The binder covers a surface of the plasmid stabilization system protein ParE from Mucilaginibacter that spans two helices and an adjoining strand, with oily side chains bordered by charged ones. All structures and binding outcomes here are computed, not measured.

The target's sequence: MIYEVIFRLKAEKDLEDIQDYYNKTLPILTDKFFLEFFGTMKFVEREPQLFQIRYQSIRIAPLYQFPYGIHYKEAKNKIIVYRVLHTKRYFK

The starting minibinder's sequence: QPSALANRLLARLKEEARRHGVDVDADDDDDDDDEEEGTTLRQMRKFFSAMRKEGRASDMSPSQFREMMRLMRKLRKKLKAQQ

Predicted structure:
Amino acid sequence: MIYEVIFRLKAEKDLEDIQDYYNKTLPILTDKFFLEFFGTMKFVEREPQLFQIRYQSIRIAPLYQFPYGIHYKEAKNKIIVYRVLHTKRYFK
Amino acid sequence: QPSALANRLLARLKEEARRHGVDVDADDDDDDDDEEEGTTLRQMRKFFSAMRKEGRASDMSPSQFREMMRLMRKLRKKLKAQQ
Repeated sequence: MIYEVIFRLKAEKDLEDIQDYYNKTLPILTDKFFLEFFGTMKFVEREPQLFQIRYQSIRIAPLYQFPYGIHYKEAKNKIIVYRVLHTKRYFK
Repeated sequence: QPSALANRLLARLKEEARRHGVDVDADDDDDDDDEEEGTTLRQMRKFFSAMRKEGRASDMSPSQFREMMRLMRKLRKKLKAQQ
């Protein structure tokens, strides 16, 4: 079963900021980030319980090569991505 | 620097949105609330896959990225309302 995954507007803004940051730093990293981001989202959309609940109902799926995590929650028959945050910003 | 590839893909997204009755030009309904639903993974993956097929996945400027997200969000809202 594959869940429908919907991004909140704040998560879209997080991705925009990440794209801008890596494009200004070294654009090949932008490509690598989104490739791994979509790879990680495949696990989330197919097995949303794979990652532990970290606070309240929010789970965090960490990226392997980048210091970011995907903050999401399962709601009814879909998954809502709340944030995509740098590891230093998970809790602030 | 804006990419011609990204502009072409955005134009195709606009055309698709227009086919579904989306007003792709400026719209004050885009006043954002952090809790509003945005686009879907399916749509985002589709767009980035097309960018990667052309071999230049990083050429999107921040404003082109923002426009892509806005259009995908509007298209999703329109399709949901038509169910």

Each variant carries two swaps in the binder and is compared with the parent, the best design so far.

## Positions 37 and 65

Will Glu37Thr/Phe65Ile let the binder engage the target more strongly in the model? No, far less strongly. In the parent, loop residue Glu37 rests against the target's Ile6, while Phe65, in helix 3, lies among the target's Leu15, Glu16, Gln19 and Phe34. The variant cannot be placed reliably. Isoleucine may cover less surface than the ring, though either swap could be responsible.

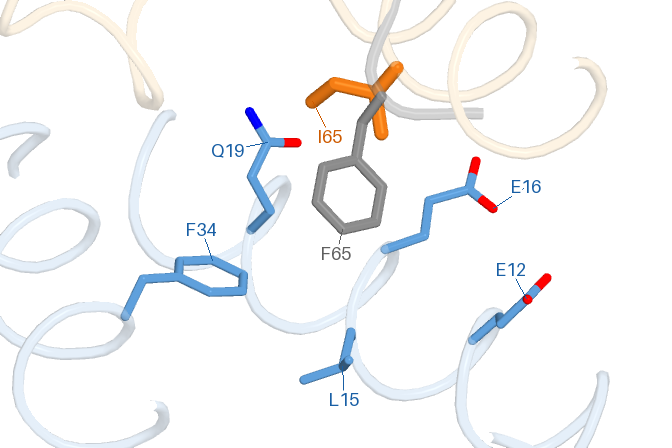
Phe65Ile laid onto the parent's pose near the target's Leu15, Gln19 and Phe34, with the old side chain gray, the new one orange and target residues blue. These views use one predicted model apiece and draw its polar contacts as dashes; the description keeps to bonds found in a majority of the models.

## Positions 39 and 62

Would Thr39Lys/Pro62Tyr tighten or loosen the predicted grip on the target? Loosen it greatly. Loop residue Thr39 hydrogen-bonds through its backbone to the target's Phe7 and Glu12, and Pro62, in helix 3, touches the target's Asp20. Both replacements are bulkier, but with no dependable model of the complex, the cause stays open.

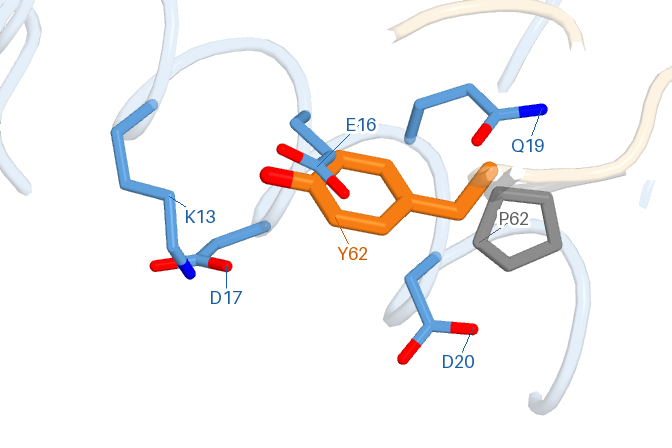
Pro62Tyr overlaid on the parent's pose beside the target's Glu16, Asp17 and Asp20.

## Positions 62 and 76

True or false: Pro62Arg/Arg76His is predicted to weaken binding. False, predicted binding becomes stronger. Arg62 keeps proline's contact with the target's Asp20 and adds a salt bridge to its Asp17. Further along helix 3, Arg76 leans on the target's Ile6 but sits near the like-charged Lys78, whereas His76 only grazes the target's Glu4. A new attraction and a relieved repulsion may both help. This variant becomes the parent.

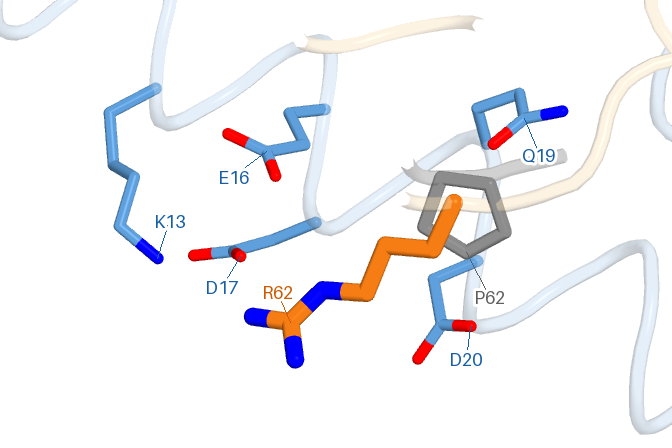
Pro62Arg with the target's Glu16, Asp17 and Asp20.

## Positions 40 and 45

If the binder carried Thr40Tyr/Arg45Trp, would its predicted binding get stronger? No, it would weaken instead. Loop residue Thr40 merely brushes the target's strand, while Tyr40 hydrogen-bonds to Glu4 and lies against Ile6 there. In helix 2, Trp45 keeps arginine's contact with the target's Phe38 and reaches its Lys42, but forfeits the salt bridge to its Glu45. That loss may outweigh the added contacts.

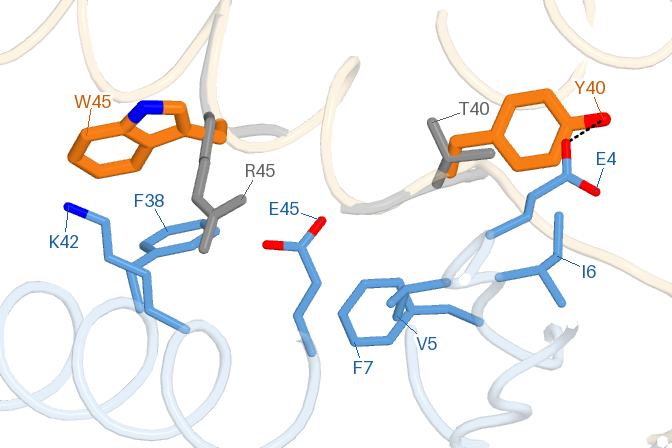
Thr40Tyr/Arg45Trp with the target's Glu4, Ile6, Phe38, Lys42 and Glu45.

## Positions 40 and 69

Will Thr40Val/Met69Asn give stronger predicted engagement of the target? No, much weaker, and the binder's placement becomes uncertain. Valine is about the size of the lightly engaged Thr40. Asparagine is shorter and more polar than Met69, which reaches from helix 3 to the target's Glu12. These modest contacts do not explain so large a drop.

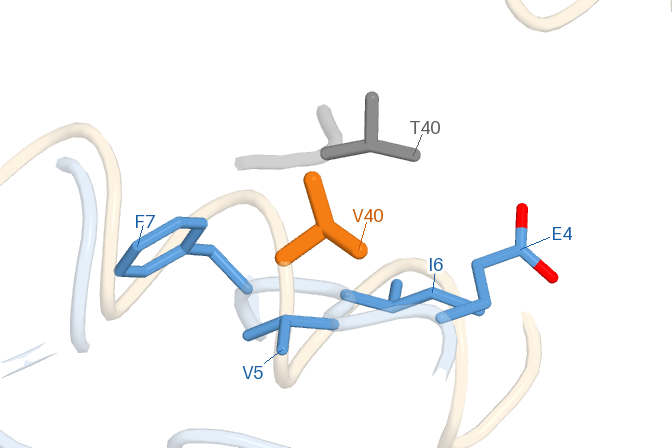
Thr40Val overlaid on the parent's pose along the target's Glu4, Val5, Ile6 and Phe7.

## Positions 48 and 66

Would Phe48Lys/Arg66Tyr tighten or loosen the modeled grip? Loosen it sharply, leaving no trustworthy arrangement of the pair. Phe48, in helix 2, nestles against the target's Phe34 and Phe38, and Arg66, in helix 3, against its Glu16. Lysine would bring charge to an oily patch and tyrosine would remove charge facing an acid, so both are plausible causes.

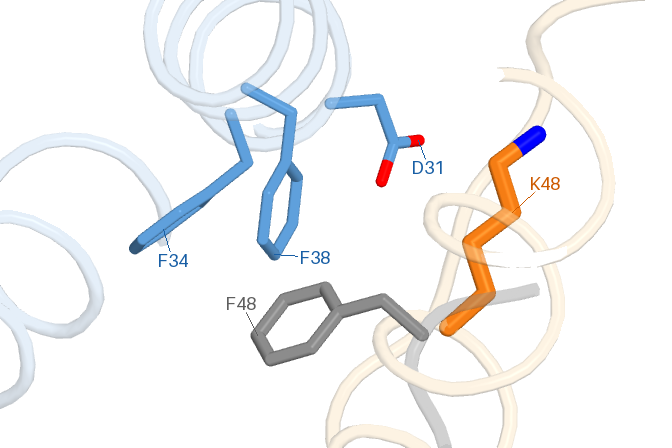
Phe48Lys with the target's Asp31, Phe34 and Phe38.

## Positions 52 and 62

True or false: Arg52Thr/Arg62Trp makes this a weaker binder in the model. True, far weaker, with no clear binding position. Arg52, in helix 2, touches the target's Leu35, and Arg62 pairs with its Asp17. Tryptophan cannot form that salt bridge, and this second setback with a ring at 62 suggests that bulk is no substitute for charge.

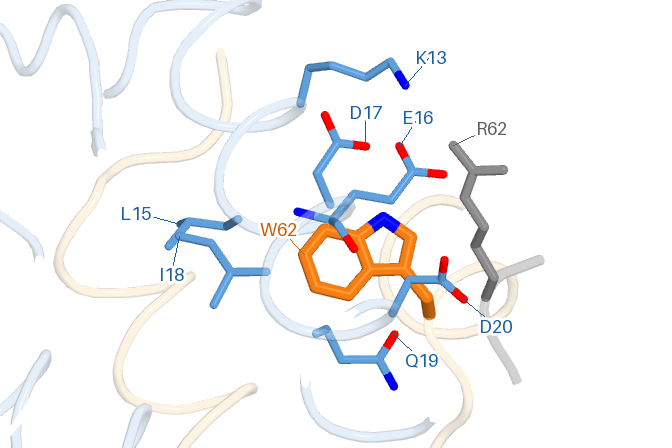
Arg62Trp overlaid on the parent's pose near the target's Glu16, Asp17 and Asp20.

## Positions 41 and 52

If the binder carried Leu41Tyr/Arg52Asp, would its modeled binding get stronger? No, it would stay about the same. Like leucine, Tyr41 in helix 2 pairs backbones with the target's Val5 and fits among its Val5, Phe7, Phe38, Met41 and Glu45. It adds a hydrogen bond to the backbone of the target's Phe38, while Asp52 loses touch with the target's Leu35. The swaps may be harmless or may cancel out. The parent stays.

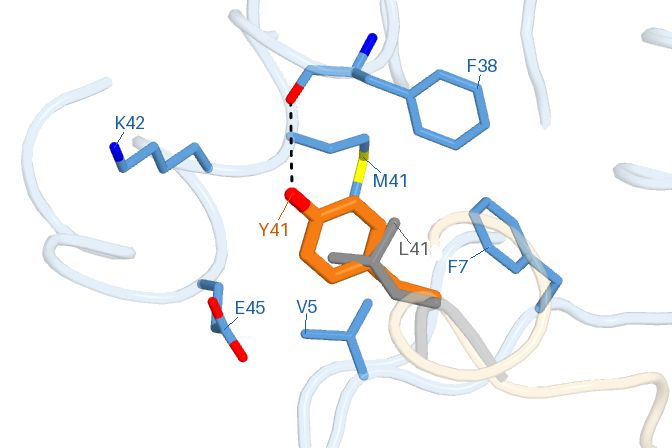
Leu41Tyr among the target's Val5, Phe7, Phe38, Met41 and Glu45.

## Positions 48 and 73

Will Phe48Tyr/Arg73Lys let the binder engage more strongly, as modeled? No, far less strongly, and no convincing complex emerges. Tyrosine would add a hydroxyl near the target's Phe34 and Phe38. Arg73, in helix 3, lies against the target's Leu9 and forms a salt bridge with its Glu12, which the shorter lysine may reach less well. Even conservative swaps can be costly together.

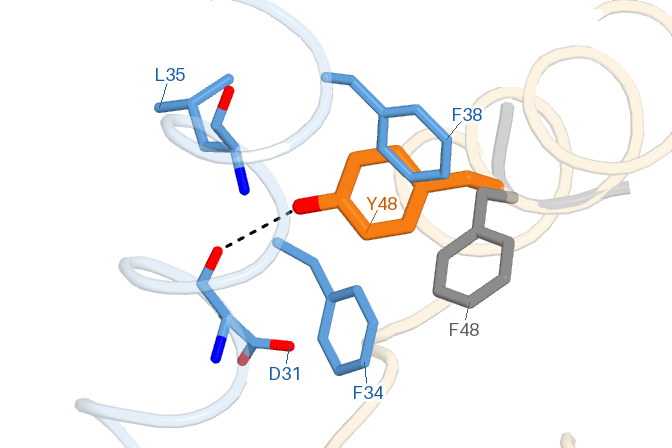
Phe48Tyr with the target's Phe34, Leu35 and Phe38.

## Positions 39 and 44

Would Thr39Val/Met44Arg tighten or loosen the computed grip? Loosen it severely, with the binder's position unresolved. Thr39 bonds to the target through backbone atoms, which valine also has. Met44, in helix 2, tucks against the target's Phe7, Leu15 and Phe38, where burying arginine's charge would probably be expensive.

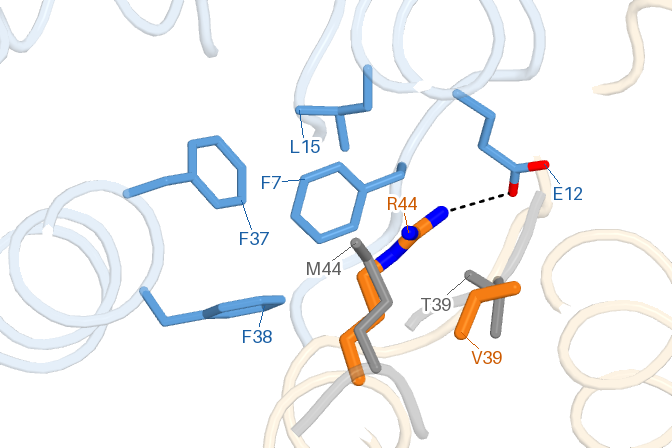
Thr39Val/Met44Arg with the target's Phe7, Glu12, Leu15 and Phe38.

## Positions 48 and 58

True or false: Phe48Leu/Ser58Arg weakens predicted binding. True, by a wide margin, and the modeled fit is unreliable. Leucine stays oily but offers the target's Phe34 and Phe38 no ring. Loop residue Ser58 sits against the target's Pro27 and hydrogen-bonds to its Asn23 and Asp31, a close fit that arginine may crowd.

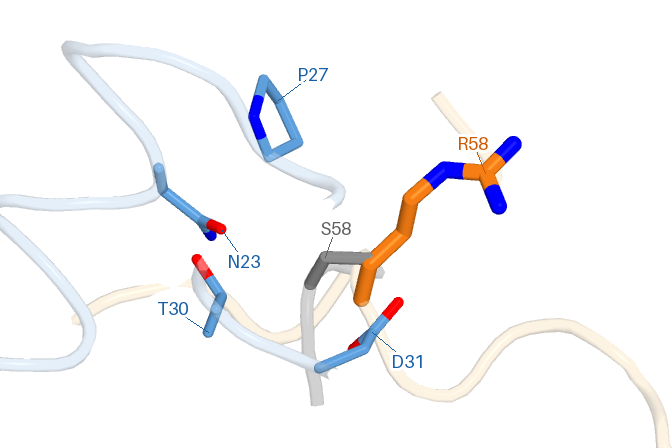
Ser58Arg overlaid on the parent's pose near the target's Asn23, Pro27 and Asp31.

## Positions 38 and 41

If the binder carried Gly38Asn/Leu41Ile, would stronger binding be expected? No, it would weaken drastically, with no settled placement. Loop residue Gly38 pairs backbones with the target's Phe7, and asparagine would restrict its flexibility. Isoleucine branches nearer the backbone than leucine or tyrosine, which may suit the pocket by the target's Val5 and Phe38 poorly.

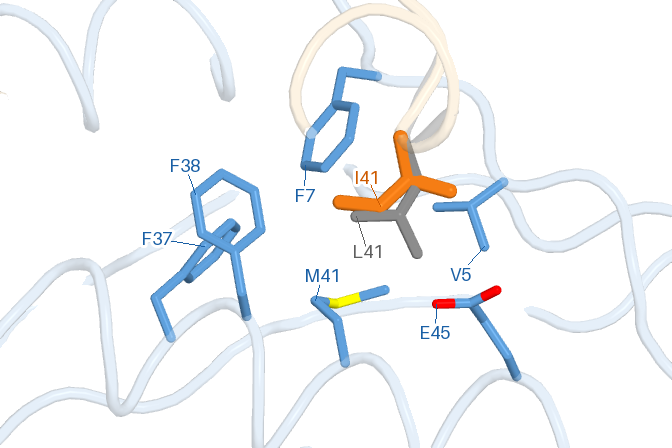
Leu41Ile among the target's Val5, Phe7, Phe38 and Met41.

## Positions 58 and 60

Will Ser58Asn/Met60Glu strengthen predicted engagement? No, it falls steeply, and the model cannot seat the binder with any certainty. These loop residues hydrogen-bond to the target, Ser58 to Asn23 and Asp31, and Met60, through its backbone, to Gln19 and Asn23. A larger residue at 58 or a negative charge near this acidic surface could disturb that network.

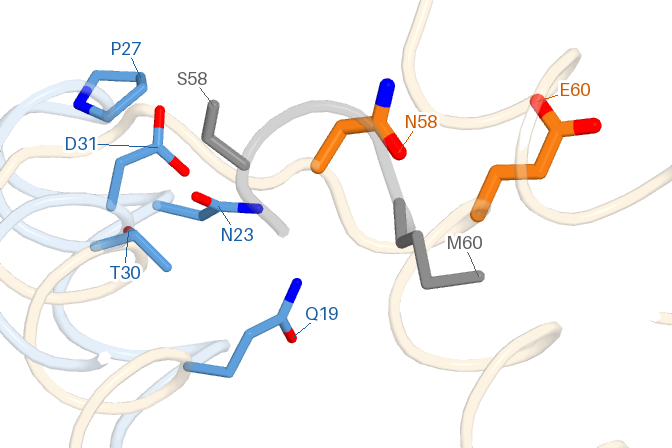
Ser58Asn/Met60Glu overlaid on the parent's pose near the target's Gln19, Asn23 and Asp31.

## Positions 62 and 73

Would Arg62Glu/Arg73Leu tighten or loosen the predicted hold? Loosen it greatly, leaving the complex ill-defined. The binder gives up the arginines that form salt bridges with the target's Asp17 and Glu12. Glutamate at 62 would also face the target's acidic Asp17 and Asp20, probably turning attraction into repulsion.

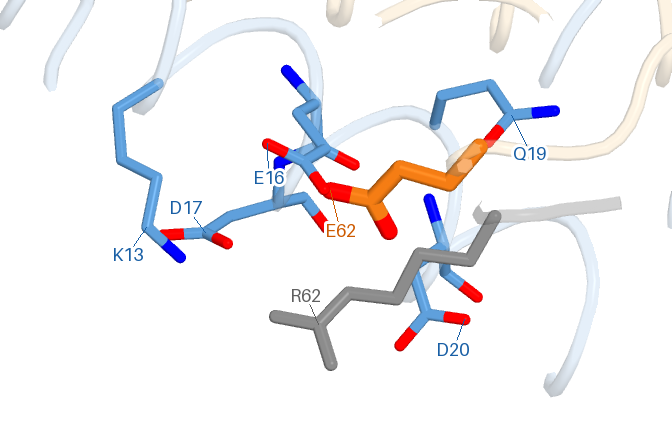
Arg62Glu overlaid on the parent's pose near the target's Glu16, Asp17 and Asp20.

## Positions 48 and 65

True or false: Phe48Lys/Phe65Tyr makes for a weaker binder by prediction. True, much weaker, with no credible bound position. Both of the parent's rings touch the target's Phe34, with Phe48 also meeting its Phe38, and Phe65 its Glu16 and Gln19. Each swap adds polarity there. Lysine at 48 has now featured in two collapses, so tyrosine's share is unclear.

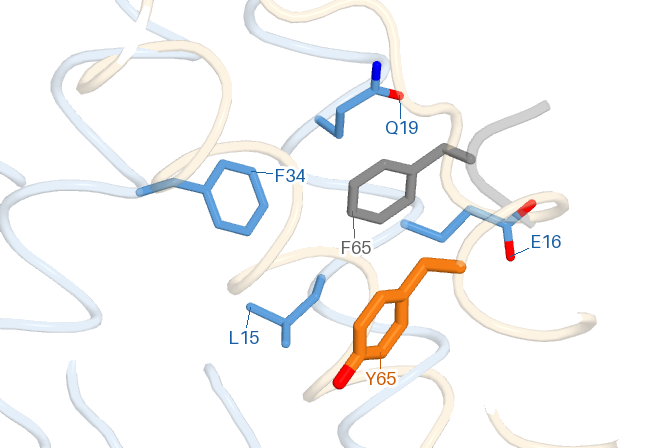
Phe65Tyr overlaid on the parent's pose near the target's Leu15, Gln19 and Phe34.

## Positions 41 and 73

If the binder carried Leu41Asn/Arg73Lys, would its computed binding get stronger? No, it would become far weaker, and its placement doubtful. Small, polar asparagine probably fills the pocket by the target's Val5, Phe7 and Phe38 less well than leucine or tyrosine. Lysine again alters the salt-bridge partner of the target's Glu12, so the blame cannot be divided.

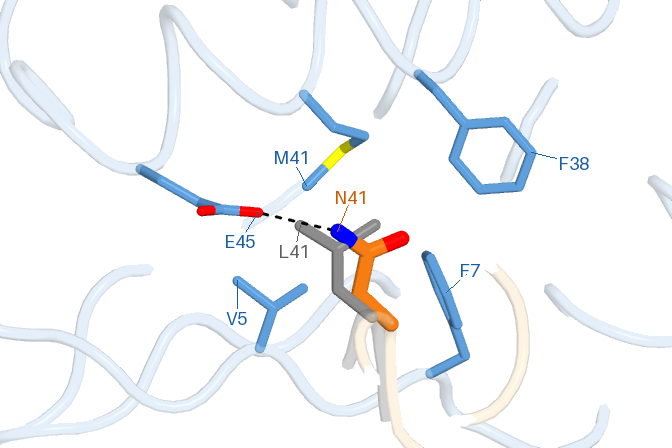
Leu41Asn among the target's Val5, Phe7, Phe38 and Met41.

## Positions 31 and 65

Will Asp31Phe/Phe65Glu let the binder engage more strongly in the prediction? No, far less strongly, and the model finds no firm fit. The binder's Asp31 lies in a loop and makes no lasting contact with the target. Glu65 seems the likelier cause, since it trades a ring against the target's Phe34 for a negative charge near its Glu16.

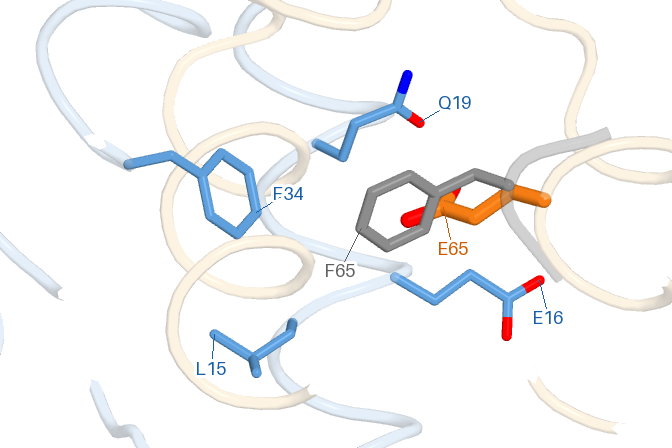
Phe65Glu overlaid on the parent's pose near the target's Glu16, Gln19 and Phe34.

## Positions 34 and 39

Would Asp34Ser/Thr39Val tighten or loosen the modeled grip? Tighten it greatly. Val39 keeps threonine's backbone bonds to the target's Phe7 and Glu12 and now also rests against that glutamate. The binder's Asp34 only skims the target's Leu9, and Ser34 makes no regular contact.

The surrounding loop appears to shift, with the binder's Asp33 gaining a salt bridge and a backbone hydrogen bond to the target's Arg8. Meanwhile Glu37, Gly38 and Arg45 lose their respective contacts with the target's Ile6, Phe7 and Phe38. The new anchor may explain the gain, though neither swap can claim it alone. Valine's success here also points to Met44Arg as the trouble in their earlier pairing. Both new swaps are kept.

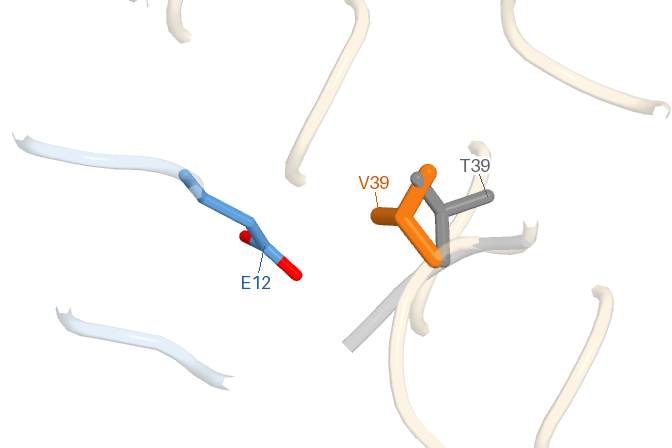
Thr39Val beside the target's Glu12.

## What the predictions favor

The best design carries Asp34Ser/Thr39Val/Pro62Arg/Arg76His. It is predicted to bind far more strongly than the starting design, with a confidently modeled interface.

Its sequence: QPSALANRLLARLKEEARRHGVDVDADDDDDDDSEEEGVTLRQMRKFFSAMRKEGRASDMSRSQFREMMRLMRKLHKKLKAQQ

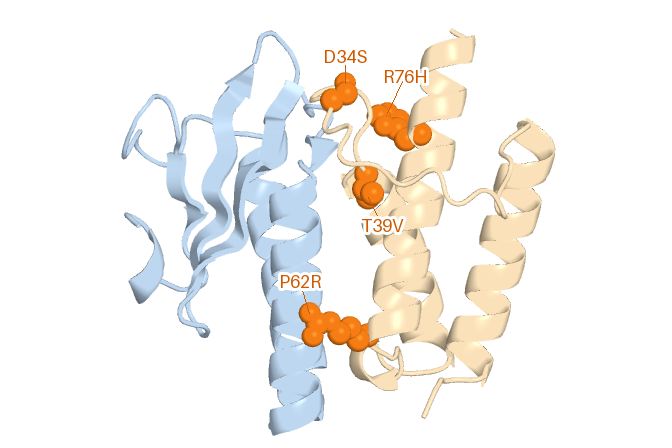
The final complex, with the target pale blue, the binder pale orange and the side chains that differ from the start as orange spheres.

Because swaps come in pairs, preferences at single positions are inferences. The predictions favor a hydrophobic center, with the binder's Leu41, Met44, Phe48 and Phe65 covering the target's Val5, Phe7, Leu15, Phe34 and Phe38. Position 41 also appears to accept tyrosine.

Around that center, they favor complementary charges. The binder's Arg45, Arg62, Arg66 and Arg73 face the target's Glu45, Asp17, Glu16 and Glu12 respectively, with Arg62 also bridging to Glu16 and Asp20 in the final model. The binder's acidic Asp33, Glu35 and Glu36 meet the target's Arg8, Lys73 and Lys78. Backbone hydrogen bonds from binder positions 39, 41, 58 and 60 secure the edges, with valine favored at 39 and a small serine at 58.

The predictions argue against putting charge into the hydrophobic center, replacing either of the binder's phenylalanines there, placing an acid or a large ring at 62, or giving up a salt bridge for extra bulk.